The target was a bacterial nitrile hydratase beta subunit domain-containing protein.

Target sequence: MKYKNGDVVLVRVDSPVHHYRTPTYVQGKRGQVKVCHGAFPNPESLAHGGSGLPLKPLYQVEFDQTEIWASYKGPPTDKILVDIYEHWLNPAA

Starting nanobody, numbered sequentially along the chain: EVQLVESGGGLVQPGRSLTLSCAASGFIFSTSFMGWYRQAPGKQRELVAAINRKIIIYADSVKGRFTISRDNAKNSIYLQMNSLRPEDTALYYCAIANIYYDSYDYFSIIIYWGQGTQVTVSS

Structure prediction before any mutation:
Amino acid sequence: MKYKNGDVVLVRVDSPVHHYRTPTYVQGKRGQVKVCHGAFPNPESLAHGGSGLPLKPLYQVEFDQTEIWASYKGPPTDKILVDIYEHWLNPAA
Amino acid sequence: EVQLVESGGGLVQPGRSLTLSCAASGFIFSTSFMGWYRQAPGKQRELVAAINRKIIIYADSVKGRFTISRDNAKNSIYLQMNSLRPEDTALYYCAIANIYYDSYDYFSIIIYWGQGTQVTVSS
Repeated sequence: MKYKNGDVVLVRVDSPVHHYRTPTYVQGKRGQVKVCHGAFPNPESLAHGGSGLPLKPLYQVEFDQTEIWASYKGPPTDKILVDIYEHWLNPAA
Repeated sequence: EVQLVESGGGLVQPGRSLTLSCAASGFIFSTSFMGWYRQAPGKQRELVAAINRKIIIYADSVKGRFTISRDNAKNSIYLQMNSLRPEDTALYYCAIANIYYDSYDYFSIIIYWGQGTQVTVSS
């Protein structure tokens, strides 16, 4: 596994045509790894009729809502948790 | 709403065996990903064994000692753990995961976790 709890990560921006992508609202956003779930089936493989192998690491990533939404109207300390596969993450620093 | 209950953990001596069970309630697809994960103190959670459809996967550290099985009629999965070692000491979790696709080519994954059952291998 490439990341550990507390690591700051940057979600990839989808530049090629991908099927079964990480949701747009987190792309390009900075978050912090809270939990490593372990390896789970690769959704891109499954979508093409494949086996889901090799399994890919999946992380629970925490984002500030103000990082996600430019005009977020809730409390500025609000968070959102999103599960993101390792191959959609880059180191932020 | 899916709930998972693990059982079968305990304190055992090295070289002994345990069988873990995971009973699922609620609706479970026969094609769902099902797996056992473990987390030892100070370590990251790791996959132990999984069934995805008919494909069975083991972590290298447990191959030949552990066997995963599934009983669809009982909505249950099992982990037979033989030749237990102190490094197998961990909190063992059952997980079931479903992957969903929307019409915009985005995916989501929904994971159901049990609360865990402790396995301690110690003299």

Every structure and every change in binding here came from prediction, not measurement.

## Trial 1: I57K+Y106W

The first pair of swaps in the binder, I57K+Y106W, was predicted to destabilize the complex severely. In CDR2, Ile57 had rested on the target's Leu53 and Leu55. In CDR3, Tyr106 had lain along target Arg21, Thr22 and Pro23, hydrogen-bonding to Thr24. A charge beside the leucines or a bigger ring without the hydroxyl could each have hurt, but the variant could not be placed reliably. The starting design remained the template, the best so far and the basis for the next trial.

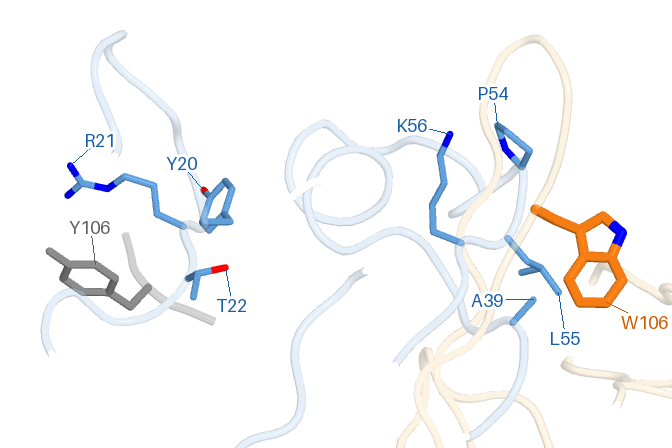
Y106W overlaid on the starting pose near target Tyr20, Arg21 and Thr22, with the old side chain gray, the new one orange and target residues blue. Each close-up shows one of several predicted models, with close polar atoms joined by dashes; a bond that most other predictions lack is treated as absent in the text.

## Trial 2: Y101G+I111P

Y101G+I111P, both in CDR3, was predicted to diminish binding sharply. Tyr101 had touched the target's Tyr20, Pro43 and Ala47 and hydrogen-bonded to the Pro43 backbone, while Ile111 had covered target His37 and Phe40. Glycine removes a side chain outright, and proline constrains the backbone. With no trustworthy pose, we could not tell which mattered more.

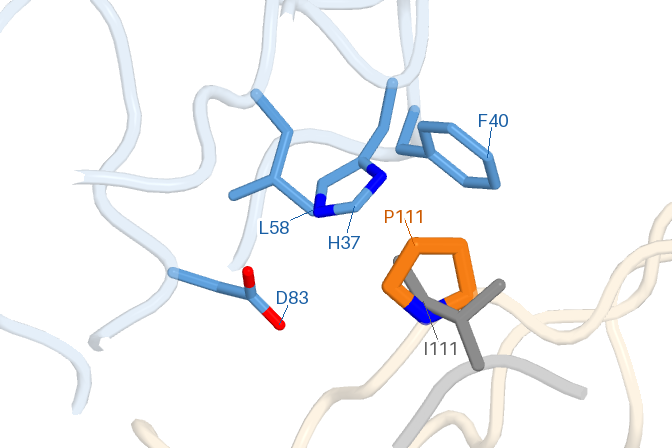
I111P beside the target's His37, Phe40, Leu58 and Asp83.

## Trial 3: I99L+Y106W

Next came I99L+Y106W, which was predicted to destabilize the complex. The binder's Ile99 had sat against target Pro41, and leucine offered similar hydrophobic bulk with different branching. The new contacts were uncertain. Tryptophan at 106 had now appeared in two setbacks, which cast suspicion on it, although it had company each time.

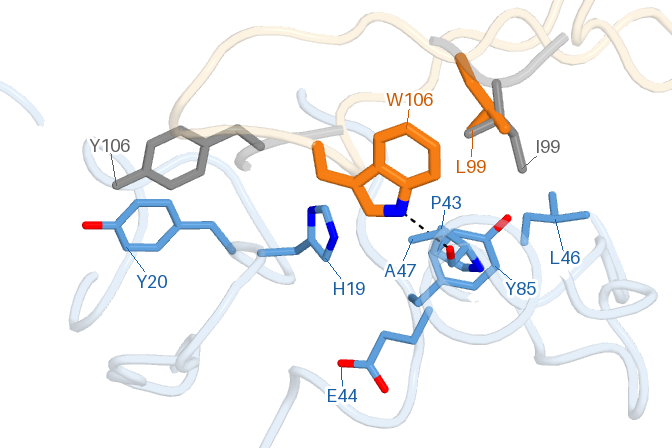
Y106W and I99L, with target residues including Tyr20, Pro43 and Leu46.

## Trial 4: A97G+Y101F

The swaps A97G+Y101F were predicted to diminish binding. Ala97, at the base of CDR3, had touched the target's Phe40, and glycine made no lasting contact in its place. Phe101 still met target Tyr20 and Ala47, but lost both the packing and the hydrogen bond at Pro43. Farther off, the binder's Gln44 lost its hydrogen bond to target Tyr3. Only a methyl and a hydroxyl had gone, and either could have been responsible.

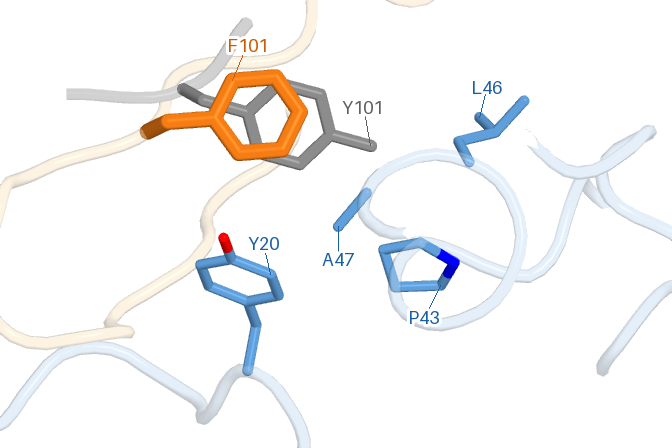
Y101F among the target's Tyr20, Pro43, Leu46 and Ala47.

## Trial 5: F33L+Y106I

F33L+Y106I traded two rings for aliphatic side chains and was predicted to destabilize the complex. Phe33, in CDR1, had spanned the target's Phe40, Pro41 and Leu55, whereas leucine reached only Pro41. Ile106 kept target Arg21 and Pro23 but gave up Thr22 and the hydrogen bond to Thr24. A new hydrogen bond from the binder's Trp113 to target His37 apparently did not make up for the lost coverage.

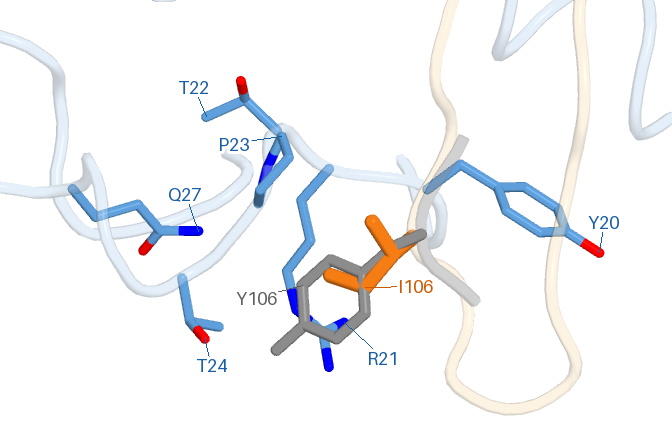
Y106I along the target stretch from Tyr20 to Thr24.

## Trial 6: I99V+F107E

With I99V+F107E, the swaps were predicted to diminish binding greatly. The binder's Phe107 had nestled among target Arg21, Pro43 and Tyr85. Glutamate might seem a natural partner for that arginine, but it cannot supply a ring's broad nonpolar face, and burying its charge is costly. Valine also shortened the side chain that had met target Pro41. Both explanations were conjecture, since no dependable pose emerged.

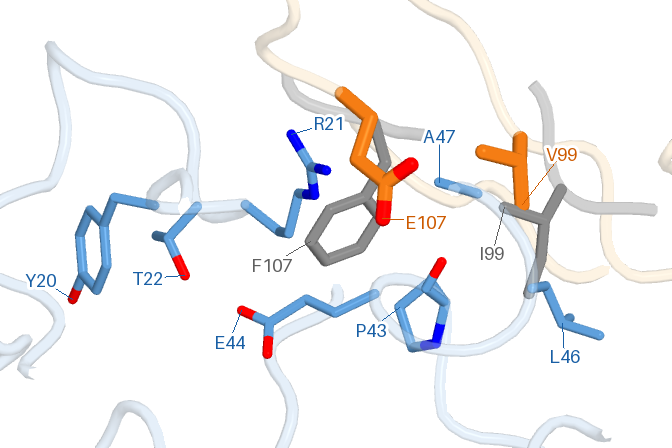
F107E and I99V, with target residues including Arg21, Pro43, Glu44 and Leu46.

## Trial 7: I57E+I99F

I57E+I99F was predicted to stabilize the complex, and it became the template. Phe99 kept isoleucine's contact with target Pro41 and extended to Leu46, suggesting that the ring reached unused hydrophobic surface. Glu57 held on to target Leu53 but left Leu55. Elsewhere, the binder's Ile55 picked up target Leu53, and its Gln44 met target Cys36. The longer reach at 99 was an appealing explanation, but the gain belonged to the pair.

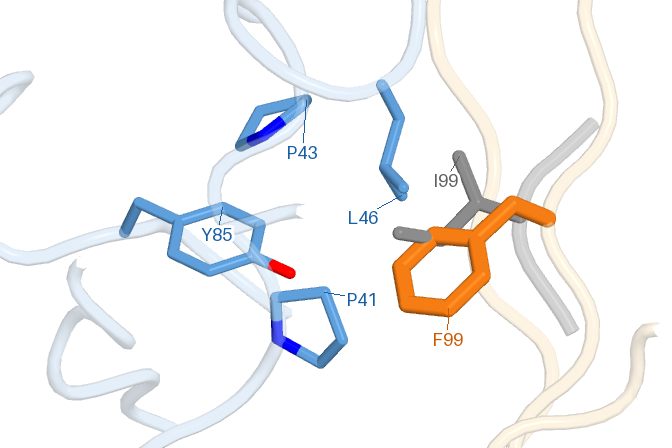
I99F near the target's Pro41, Pro43, Leu46 and Tyr85.

## Trial 8: K54G+I109A

On this new template, K54G+I109A was predicted to diminish binding. Lys54, in CDR2, had hydrogen-bonded to the backbone of target Gly49, and Ile109, in CDR3, had leaned on target Phe40 and Leu58. Neither small replacement kept a steady hold. The binder's Arg53 found the backbone of target Gly50, which seemed too little compensation.

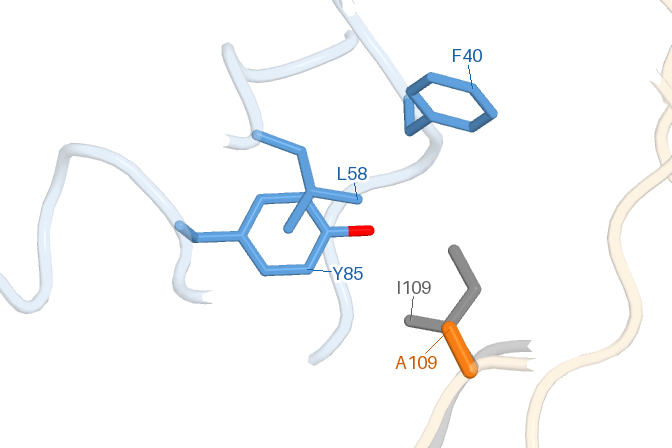
I109A opposite the target's Phe40, Leu58 and Tyr85.

## Trial 9: F33W+D105L

F33W+D105L was predicted to leave binding essentially unchanged, so the template stayed. Trp33 covered the same target residues as phenylalanine, namely Phe40, Pro41 and Leu55. Leu105 touched target His19, just as aspartate did in this template. The larger ring was apparently accommodated, but neither swap found a new partner.

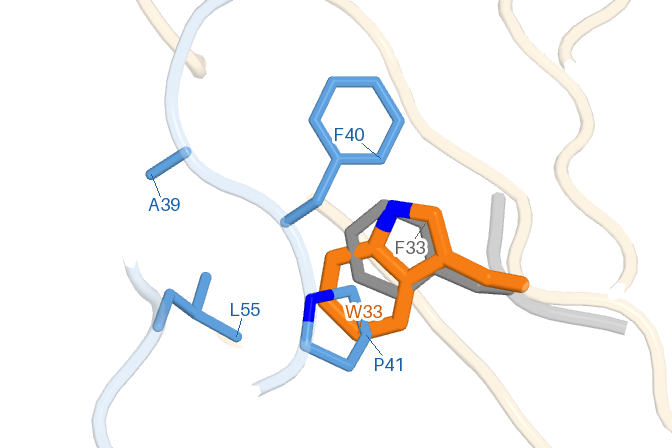
F33W against the target's Ala39, Phe40, Pro41 and Leu55.

## Trial 10: A97D+Y106H

The pair A97D+Y106H was predicted to destabilize the complex badly. Aspartate put a charge where the binder's Ala97 had met the nonpolar ring of target Phe40. Histidine, shorter than tyrosine, may have been unable to keep the hydrogen bonds that Tyr106 made to target Arg21 and Thr24 in this template. The variant's placement was too uncertain to check either idea.

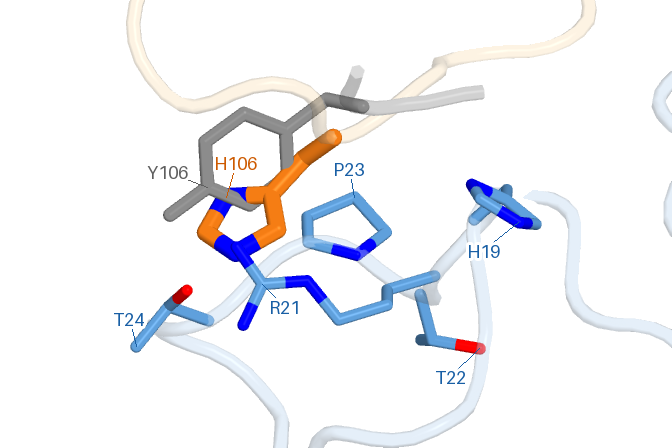
Y106H near the target's His19, Arg21, Thr22, Pro23 and Thr24.

## Trial 11: I109F+I111T

After I109F+I111T, the predicted stability of the complex was about the same, and the template was retained. Phe109 left target Phe40, kept Leu58 and added Tyr20, Asp83 and Tyr85. Thr111 stayed on target Phe40 but exchanged His37 for a hydrogen bond to Asp83. Meanwhile, the binder's Phe107 gained contacts, while its Gln44 and Tyr101 lost some. It looked like an even trade, a reminder that new contacts need not add up to a gain.

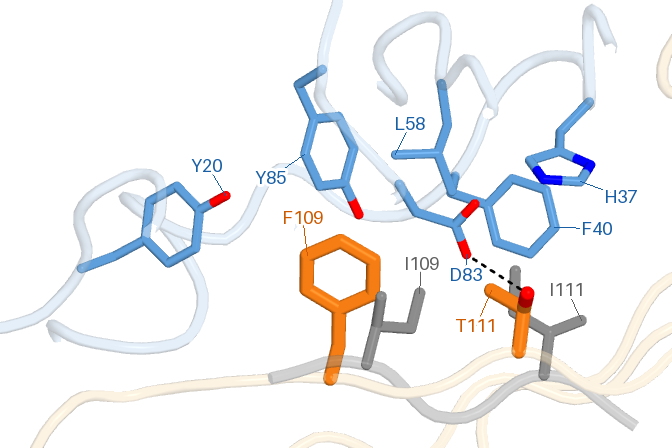
I109F and I111T, with target residues including His37, Phe40, Leu58 and Asp83.

## Trial 12: Y101F+Y106R

Y101F+Y106R was predicted to boost binding, and both swaps entered the template. Tyr106 had lain against target Arg21 and Pro23, hydrogen-bonding to Arg21 and Thr24. Arginine kept the Thr24 bond, added others to the backbones of Tyr20 and Thr22, and formed a salt bridge with target Asp14. A long, positive hydrogen-bond donor plausibly suited that cluster of oxygens.

Phe101 gave up target Tyr20 and the hydrogen bond to Pro43, settling against the nonpolar Pro43, Leu46 and Ala47. The same swap had accompanied a setback in trial 4, which pointed toward arginine as the source of the gain without isolating it.

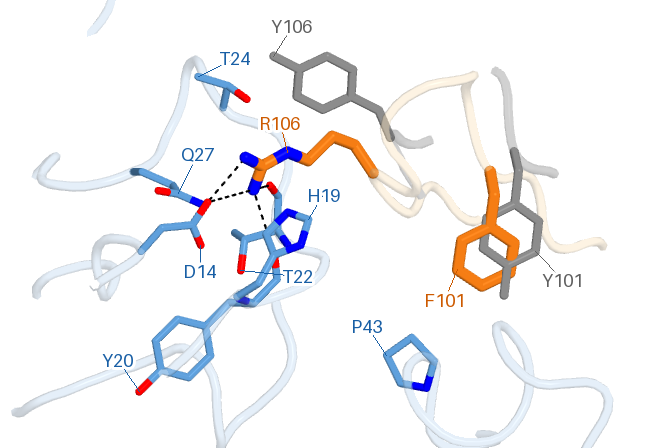
Y106R and Y101F, with target residues including Asp14, Tyr20, Thr22, Thr24 and Pro43.

## Trial 13: D105E+F107P

Then came D105E+F107P, predicted to destabilize the complex. In the current template, Asp105 formed a salt bridge with target Arg21, but glutamate, despite its matching charge, touched target Ala47 instead. Phe107 had contacted the target's Arg21, Pro43, Tyr85 and Trp88, and proline retained only Pro43. The backbone-to-backbone hydrogen bond with Arg21 also vanished, perhaps because proline lacks an amide hydrogen and restricts the loop's shape.

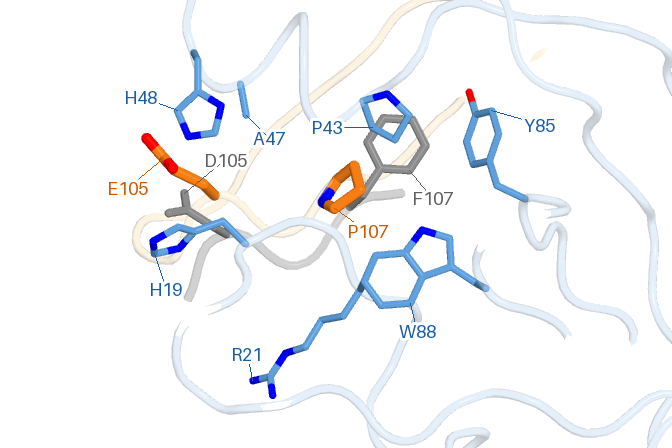
F107P and D105E, with target residues including Arg21, Pro43, Ala47, Tyr85 and Trp88.

## Trial 14: F33Y+F101P

F33Y+F101P was predicted to diminish binding steeply. Tyr33 stayed on the target's Phe40 and Pro41 but slipped off Leu55. Pro101 had no consistent partner, where phenylalanine had covered target Pro43, Leu46 and Ala47. The binder's Phe107 also lost target Trp88, so proline may have disturbed the loop beyond its own position.

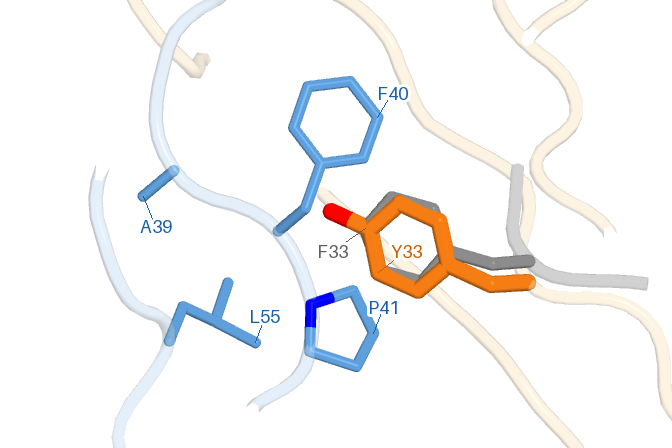
F33Y beside the target's Ala39, Phe40, Pro41 and Leu55.

## Trial 15: F101D+R106K

Together, F101D+R106K were predicted to destabilize the complex. Asp101 lost hold of the nonpolar patch around target Leu46, an unlikely home for a charge. Lys106 merely grazed target Tyr20, with none of arginine's hydrogen bonds and no salt bridge to Asp14. A positive charge alone seemed insufficient to keep that network, though the simultaneous loss of the ring at 101 clouded the comparison.

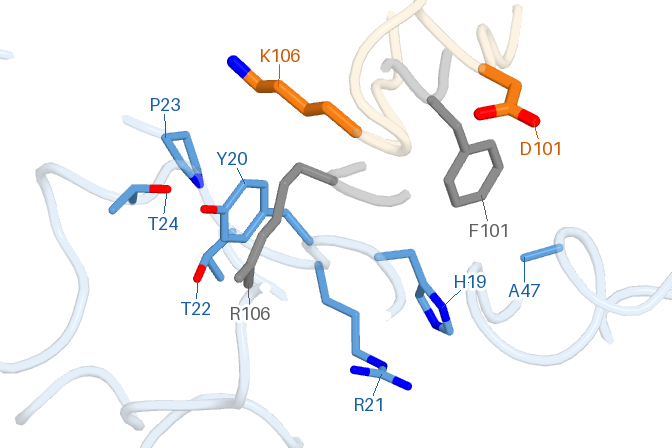
R106K and F101D, with the target's His19 through Thr24 and Ala47.

## Trial 16: I55G+D105G

Two swaps to glycine, I55G+D105G, were predicted to stabilize the complex and were carried into the template. Gly55 only brushed target Leu53, where isoleucine had packed. Gly105 replaced the salt bridge to target Arg21 with a hydrogen bond from its own backbone.

Around them, the binder's Asn52 and Lys54 engaged target Ser51, its Leu47 reached target Leu55, and its Glu57 left target Leu53. Glycine's freedom may have let the loops settle more comfortably, but the contacts alone did not clearly explain the gain.

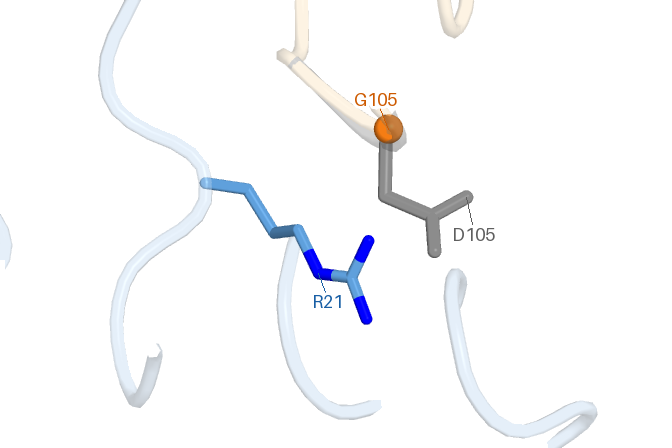
D105G next to the target's Arg21.

## Trial 17: F33Y+F101V

F33Y+F101V was predicted to destabilize the complex markedly. This time Tyr33 preserved phenylalanine's contacts with target Phe40, Pro41 and Leu55, while Val101 failed to hold target Pro43, Leu46 and Ala47. As with proline and aspartate, the missing ring at 101 was the likelier culprit. Still, F33Y had now figured in two large setbacks, so we could not rule out a cost from its hydroxyl.

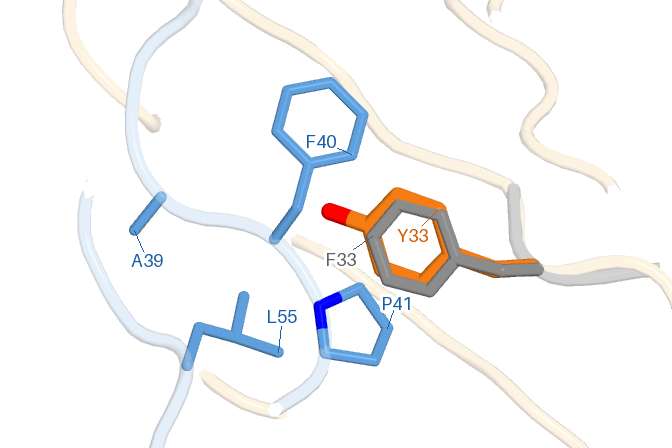
F33Y with the target's Ala39, Phe40, Pro41 and Leu55.

## Trial 18: E57I+R106Y

E57I+R106Y restored two starting residues and was predicted to diminish binding greatly. In this template, Glu57 touched target Pro54 and Leu55 and hydrogen-bonded to the Leu55 backbone. Isoleucine met Leu53 and Leu55 without that bond. Tyr106 lay on target Arg21 and Thr22, lacking arginine's salt bridge to Asp14 and its bond to the Tyr20 backbone. The binder's Gly105 also lost its bond to Arg21. Packing seemed a poor substitute for these polar links, though the two swaps could not be weighed separately.

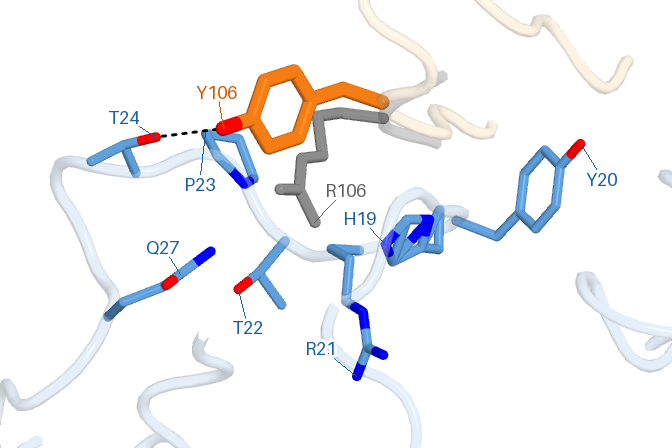
R106Y alongside the target's His19 through Thr24 and Gln27.

## The design and its lessons

The best design overall was the template from trial 16, predicted to bind far better than the starting nanobody. It carried I55G+I57E+I99F+Y101F+D105G+Y106R.

Final sequence: EVQLVESGGGLVQPGRSLTLSCAASGFIFSTSFMGWYRQAPGKQRELVAAINRKGIEYADSVKGRFTISRDNAKNSIYLQMNSLRPEDTALYYCAIANFYFDSYGRFSIIIYWGQGTQVTVSS

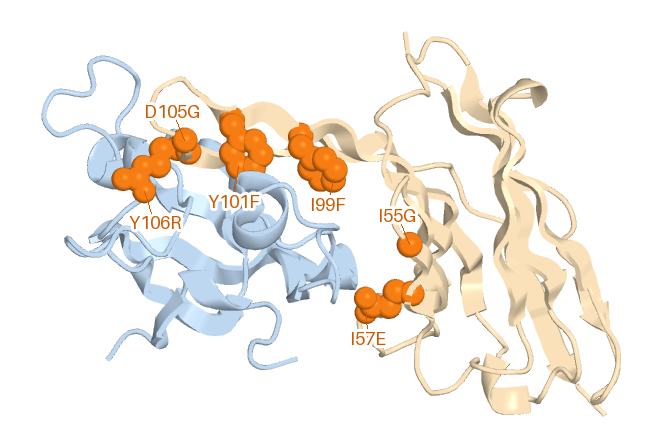
The whole final complex, with the target pale blue, the binder pale orange and the side chains that differ from the start as orange spheres.

So what did this target want? The predictions favored nonpolar cover around its Phe40 and Pro41, supplied by the binder's Phe33, Ala97, Ile109 and Ile111, with Tyr37 and Trp113 from the framework. They also favored aromatic rings in CDR3: Phe99 and Phe101 over the target surface from Pro41 to Ala47, and Phe107 against target Arg21, Pro43, Tyr85 and Trp88.

Around that core, they favored specific polar links, with the binder's Arg106 reaching target Asp14, and its Asn52, Lys54 and Glu57 bonding to the target backbone. Glycines at binder positions 55 and 105 were favored as a pair, while F33W+D105L and I109F+I111T were merely tolerated.

The predictions went against binders that lost the ring at 33, 101 or 107, placed an acid at 97, 101 or 107, put proline at the CDR3 positions tried, or replaced Arg106. Variants with Tyr33, or with trimmed side chains at 54, 97 or 109, also fared poorly. Because every swap came with a partner, each preference at a single position remained an inference.